Biochemist: Which surface does the binder cover? The target is a Toprim domain-containing protein from Candidatus Thermoplasmatota, possibly just one domain of it, and the binder is a nanobody.

Target sequence: MERQELLEALGKGLREVDAVVVEGARDEEALRSLFPWVNVVRLNTGRDMVSLAEELSSLYARILVLTDFDRKGRILGRRLSHLLRSMGVAVDDALRREFASLGLVHVEELPAVIERITTQ

Starting nanobody: EVQLQASGGGLVQPGGSLRLSCAASGITVGRNVMSWYRQAPGKQREVVATIALYGITYYQDSVEGRFTISRDMAKNTVYLQMNSLKPEDTAVYFCNALNVYSGFAQYWGQGTQVTVSS

Structural biologist: The site is a largely helical patch with adjoining loops, where the two ends of the target chain come together. Structures and effects here are all a model's predictions, with nothing measured in a lab. Residues are numbered sequentially along each chain, without an antibody scheme. The starting nanobody is the parent sequence until a change does better, and the model cannot place it reliably, so its contacts are unknown.

Biochemist: What does V to Y at position 33, in CDR1, do?

Structural biologist: The predicted effect is negative. The placement stays uncertain, so there are no contacts to explain why the larger side chain does worse.

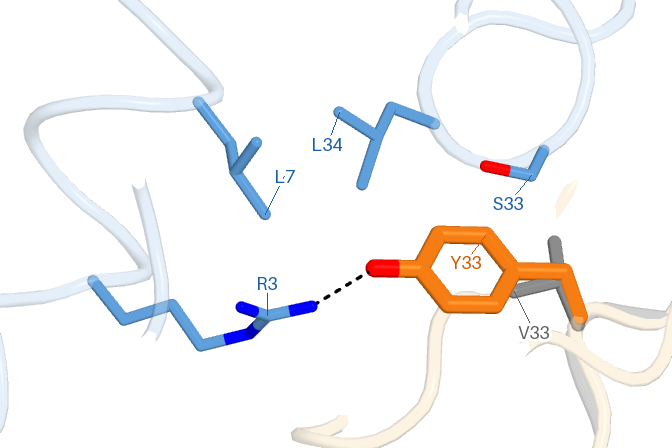
V to Y at position 33 near target R3, L7, S33 and L34, with the old binder laid onto the new pose, the old side chain gray, the new one orange and target residues blue. These views use one predicted model apiece and draw its polar contacts as dashes; the description keeps to bonds found in a majority of the models.

Biochemist: And F to M at position 104, in CDR3?

Structural biologist: It is predicted to impair binding. Methionine is hydrophobic but flexible and ringless, and the complex remains ill-defined.

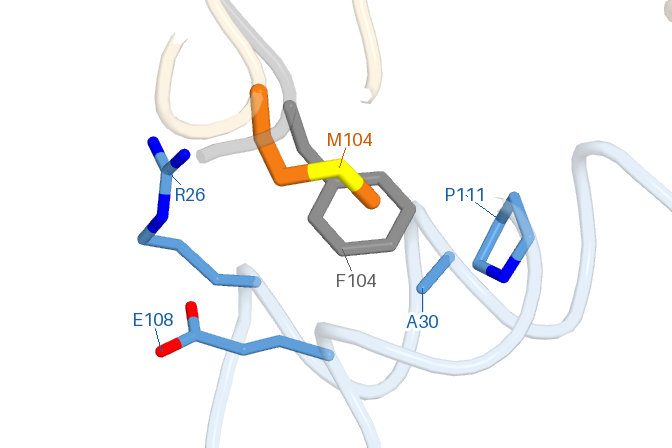
F to M at position 104 near target R26, A30, E108 and P111, with the old binder laid onto the new pose.

Biochemist: How about F to Q at position 104?

Structural biologist: That is predicted to be harmful, again without a dependable structure. A polar amide does not replace the ring either.

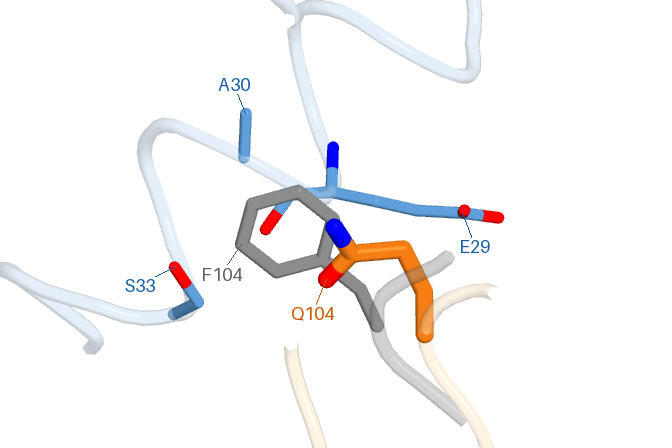
F to Q at position 104 near target E29, A30 and S33, with the old binder laid onto the new pose.

Biochemist: What about L to A at position 53, in CDR2?

Structural biologist: The variant is less likely to bind, by the model. It gives up hydrophobic surface, though the placement is too doubtful to confirm that as the cause.

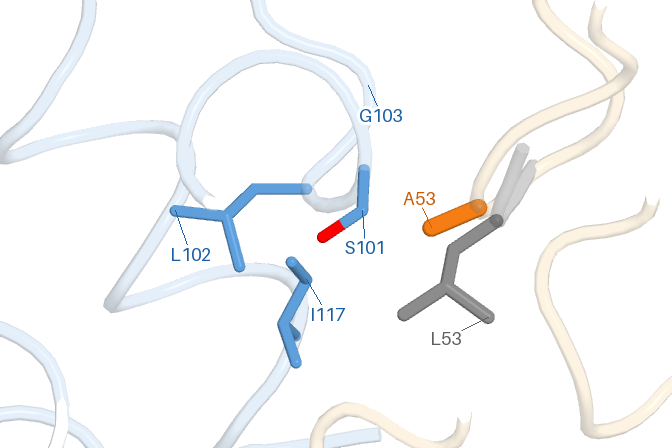
L to A at position 53, with target S101, L102, G103 and I117.

Biochemist: Next door, A to G at position 52?

Structural biologist: The predicted effect is negative. Glycine may loosen CDR2, but no trustworthy contacts support that guess.

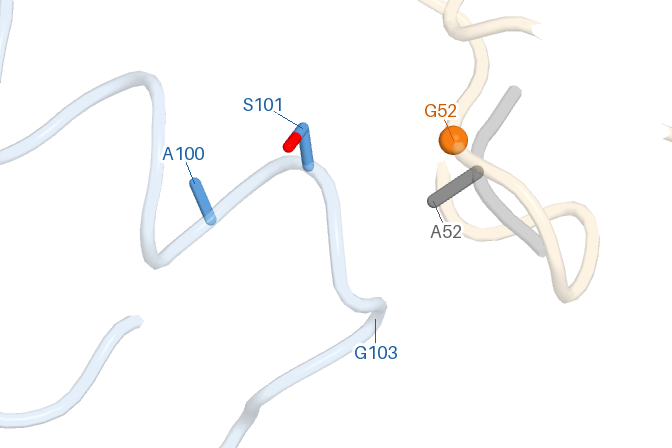
A to G at position 52, with target A100, S101 and G103.

Biochemist: In CDR3, Y to L at position 101?

Structural biologist: This is predicted to impair binding. An aliphatic side chain replaces the aromatic one, and the nanobody still finds no definite position.

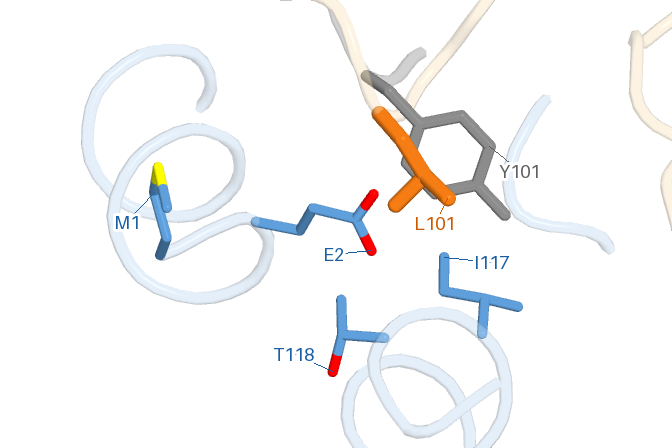
Y to L at position 101, with target M1, E2, I117 and T118.

Biochemist: And F to L at position 104?

Structural biologist: It is predicted to be harmful, with the placement unresolved. Since leucine and methionine both fall short, hydrophobicity alone seems insufficient here.

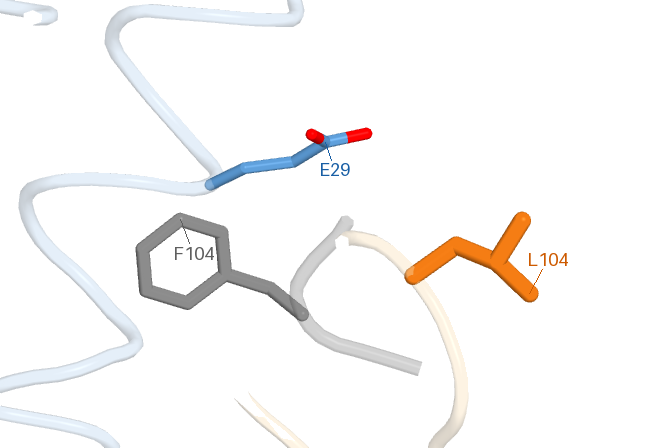
F to L at position 104 near target E29, with the old binder laid onto the new pose.

Biochemist: What about Y to F at position 101?

Structural biologist: The predicted effect is positive, and this becomes the parent sequence. The nanobody now has a definite position, with its F101 against target E2 and I117. Only a hydroxyl is removed, so the spot probably suits an aromatic ring with a nonpolar tip.

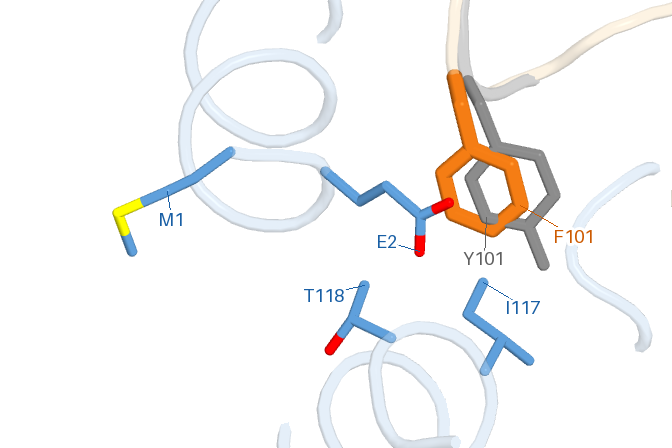
Y to F at position 101, with target M1, E2, I117 and T118.

Biochemist: Then Y to T at position 54, in CDR2? The tyrosine rests on target R116 and I117 and hydrogen-bonds to the backbone of R116.

Structural biologist: It is predicted to improve binding and is carried forward. Threonine only grazes those residues, but binder R31 gains a hydrogen bond to the backbone of target I117, and binder F101 reaches target L6 and T118. Meanwhile, binder Y58 leaves target G103, and binder D61 loses its salt bridge to target R74. The smaller side chain may let the nanobody settle differently.

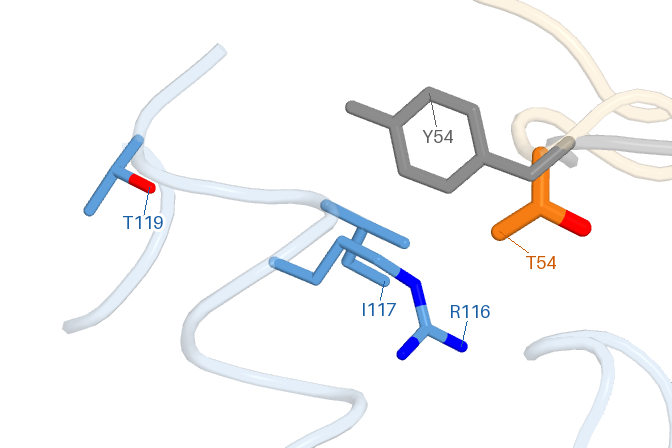
Y to T at position 54, with target R116, I117 and T119.

Biochemist: The binder's G103, in CDR3, brushes target A9. What does G to S at position 103 do?

Structural biologist: It is predicted to be harmless but no real gain, so the parent sequence stays. Serine also just brushes A9. Binder Y58 regains target G103 while binder F101 loses target L6, perhaps an even trade.

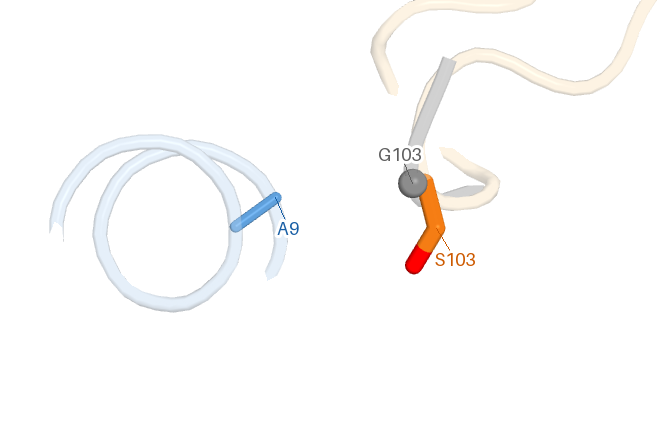
G to S at position 103, with target A9.

Biochemist: Binder F101 lies against target E2, L6, I117 and T118. What about F to Y at position 101, now that T54 is present?

Structural biologist: The predicted effect is strongly negative, and the model can no longer place the nanobody reliably. The hydroxyl may be too bulky or polar beside target L6 and I117.

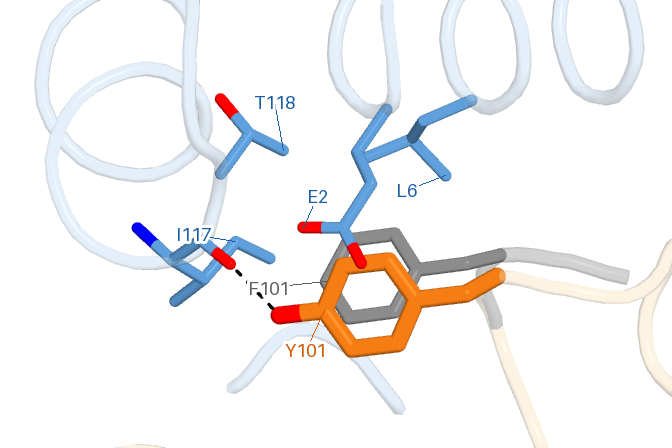
F to Y at position 101, with target E2, L6, I117 and T118.

Biochemist: And V to Y at position 100, in CDR3, where the valine sits against target L102?

Structural biologist: That variant is far less likely to bind, by the model, and its placement becomes uncertain. A space that fits valine probably cannot take a large ring.

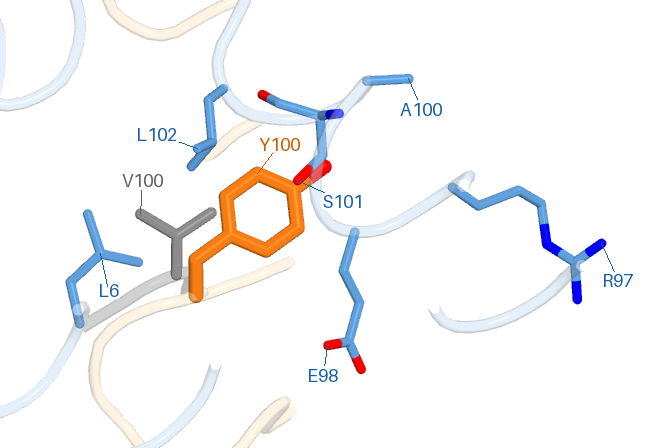
V to Y at position 100 near target L6, R97, E98, A100, S101 and L102, with the variant laid onto the earlier design's pose.

Biochemist: How does F to I at position 101 fare, replacing the ring against target E2, L6, I117 and T118?

Structural biologist: It is predicted to be very harmful, leaving no dependable complex. Together with the leucine and tyrosine trials, this suggests that flat shape and nonpolar character both matter.

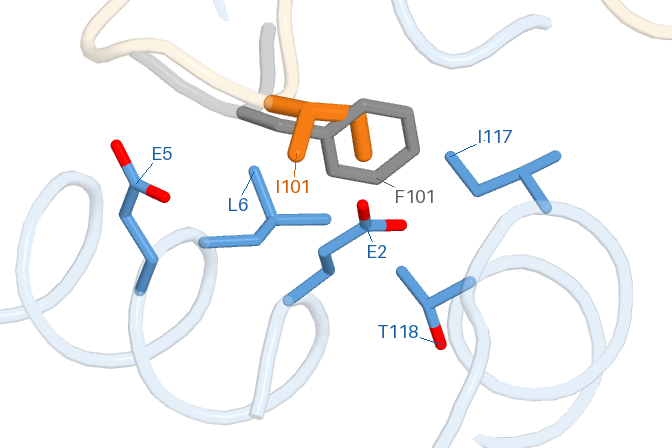
F to I at position 101, with target E2, E5, L6, I117 and T118.

Biochemist: Binder L98, in CDR3, makes only light contact with target S101. What about L to G at position 98?

Structural biologist: It is predicted to impair binding severely, and the placement is lost. So slight a contact does not explain that. Leucine may support the shape of CDR3, which glycine would loosen.

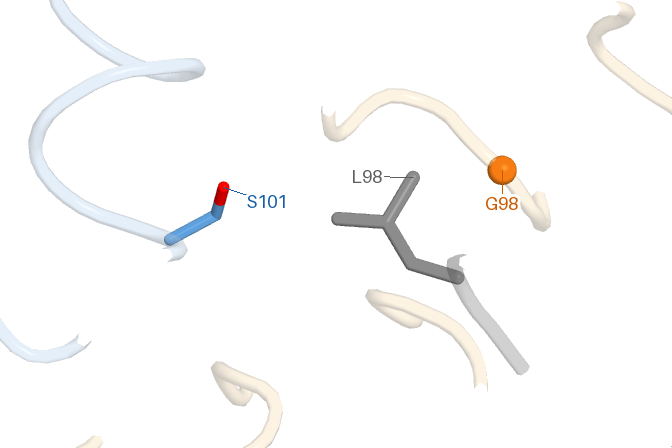
L to G at position 98, with target S101.

Biochemist: Binder V33 rests on target S101. What does V to T at position 33 do?

Structural biologist: The predicted effect is strongly positive, giving a new parent sequence. Threonine keeps the contact and adds a hydrogen bond to the backbone of S101. Binder Y58 now lies against target A100 and hydrogen-bonds to its backbone, and binder D61 forms a salt bridge with target R78. Binder R31 loses its bond to target I117, and binder F101 loses target L6. Unlike tyrosine, threonine offers a hydroxyl at about valine's size, which likely suits a close fit against the backbone.

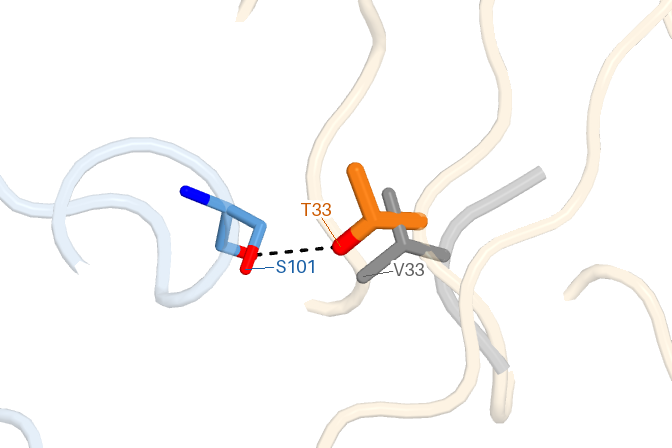
V to T at position 33, with target S101.

Biochemist: Binder F104 nestles among target L6, A9, L10, E98 and L102. What about F to Y at position 104?

Structural biologist: Binding is far less likely, by the model, and no reliable placement survives. This mostly hydrophobic pocket probably has neither room nor a good partner for a hydroxyl. A preference for a plain ring also fits the methionine, glutamine and leucine trials.

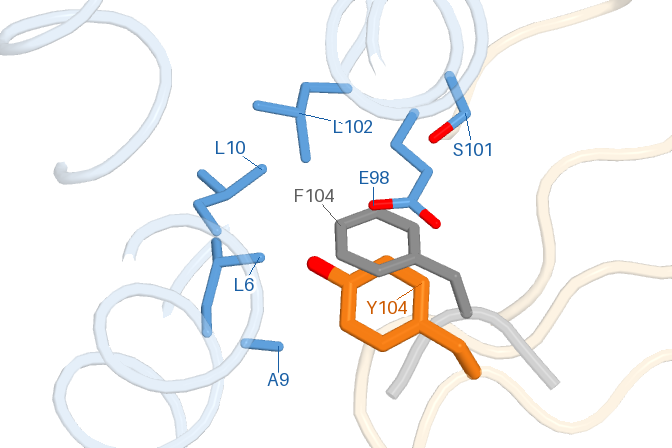
F to Y at position 104 near target L6, A9, L10, E98, S101 and L102, with the variant laid onto the earlier design's pose.

Biochemist: And R to K at position 31, in CDR1? The arginine forms a salt bridge with target E2.

Structural biologist: The predicted effect is neutral, and the parent sequence stands. Lysine keeps the charge but holds no lasting contact with the target, so that salt bridge seems to contribute little.

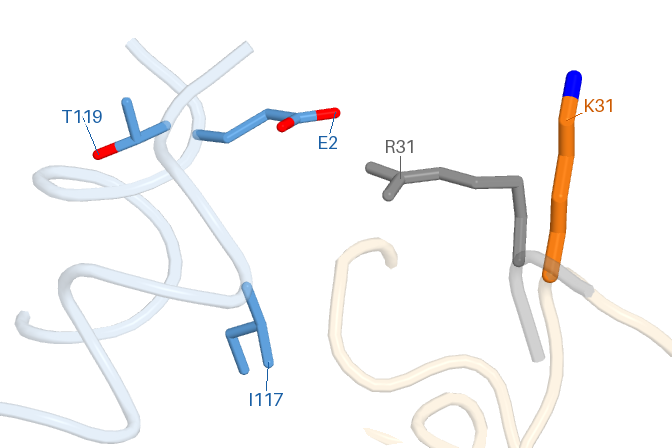
R to K at position 31, with target E2, I117 and T119.

Biochemist: Binder L98 now rests against target S101. What about L to F at position 98?

Structural biologist: It is predicted to be harmful. The ring touches target E98 as well as S101, and binder D61 gains a salt bridge with target R71, but binder Y58 no longer lies against target A100. The extra bulk may nudge the nanobody out of a better fit.

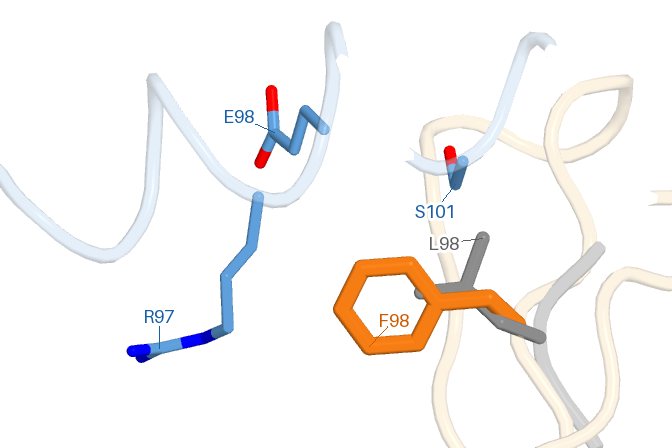
L to F at position 98, with target R97, E98 and S101.

Biochemist: Which design is best overall?

Structural biologist: The one with Y to F at position 101, Y to T at position 54 and V to T at position 33. By the model it is far more likely to bind than the start, and its interface is confidently predicted.

Final nanobody: EVQLQASGGGLVQPGGSLRLSCAASGITVGRNTMSWYRQAPGKQREVVATIALTGITYYQDSVEGRFTISRDMAKNTVYLQMNSLKPEDTAVYFCNALNVFSGFAQYWGQGTQVTVSS

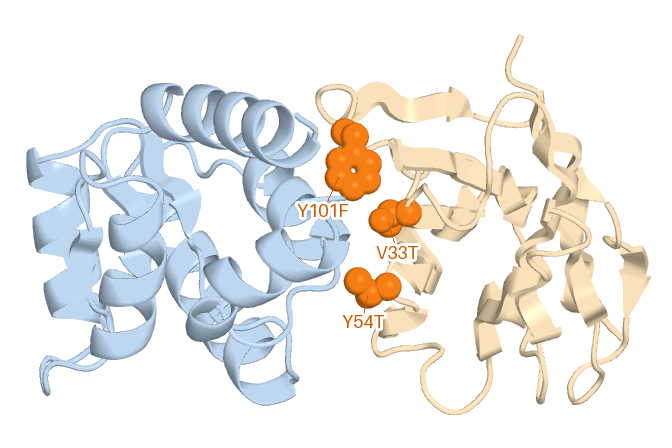
The whole final complex, with the target pale blue, the binder pale orange and the side chains that differ from the start as orange spheres.

Biochemist: What does this target want from a binder?

Structural biologist: The predictions favor a hydrophobic core in CDR3. Binder F104 fills the pocket of target L6, A9, L10, E98 and L102, and binder F101 covers target E2 and I117. Both positions prefer phenylalanine to every alternative tried. Binder L98 and V100 supply medium-sized nonpolar side chains against target S101, with V100 also reaching L102. In CDR2, L53 meets target L102 and I117, I56 meets target V105, and threonine is preferred to tyrosine at position 54.

The favored polar contacts include hydrogen bonds to the target's backbone: binder T33 to S101, and binder Y58 to A100 and L104. Framework D61 pairs with target R74 and R78, although no trial changes I56, Y58 or D61 directly. Binder positions 31 and 103 tolerate the conservative changes tried.

The predictions argue against hydroxyls or loss of the ring at binder positions 101 and 104, large rings at 33, 98 and 100, and trimming the side chains at 52, 53 and 98.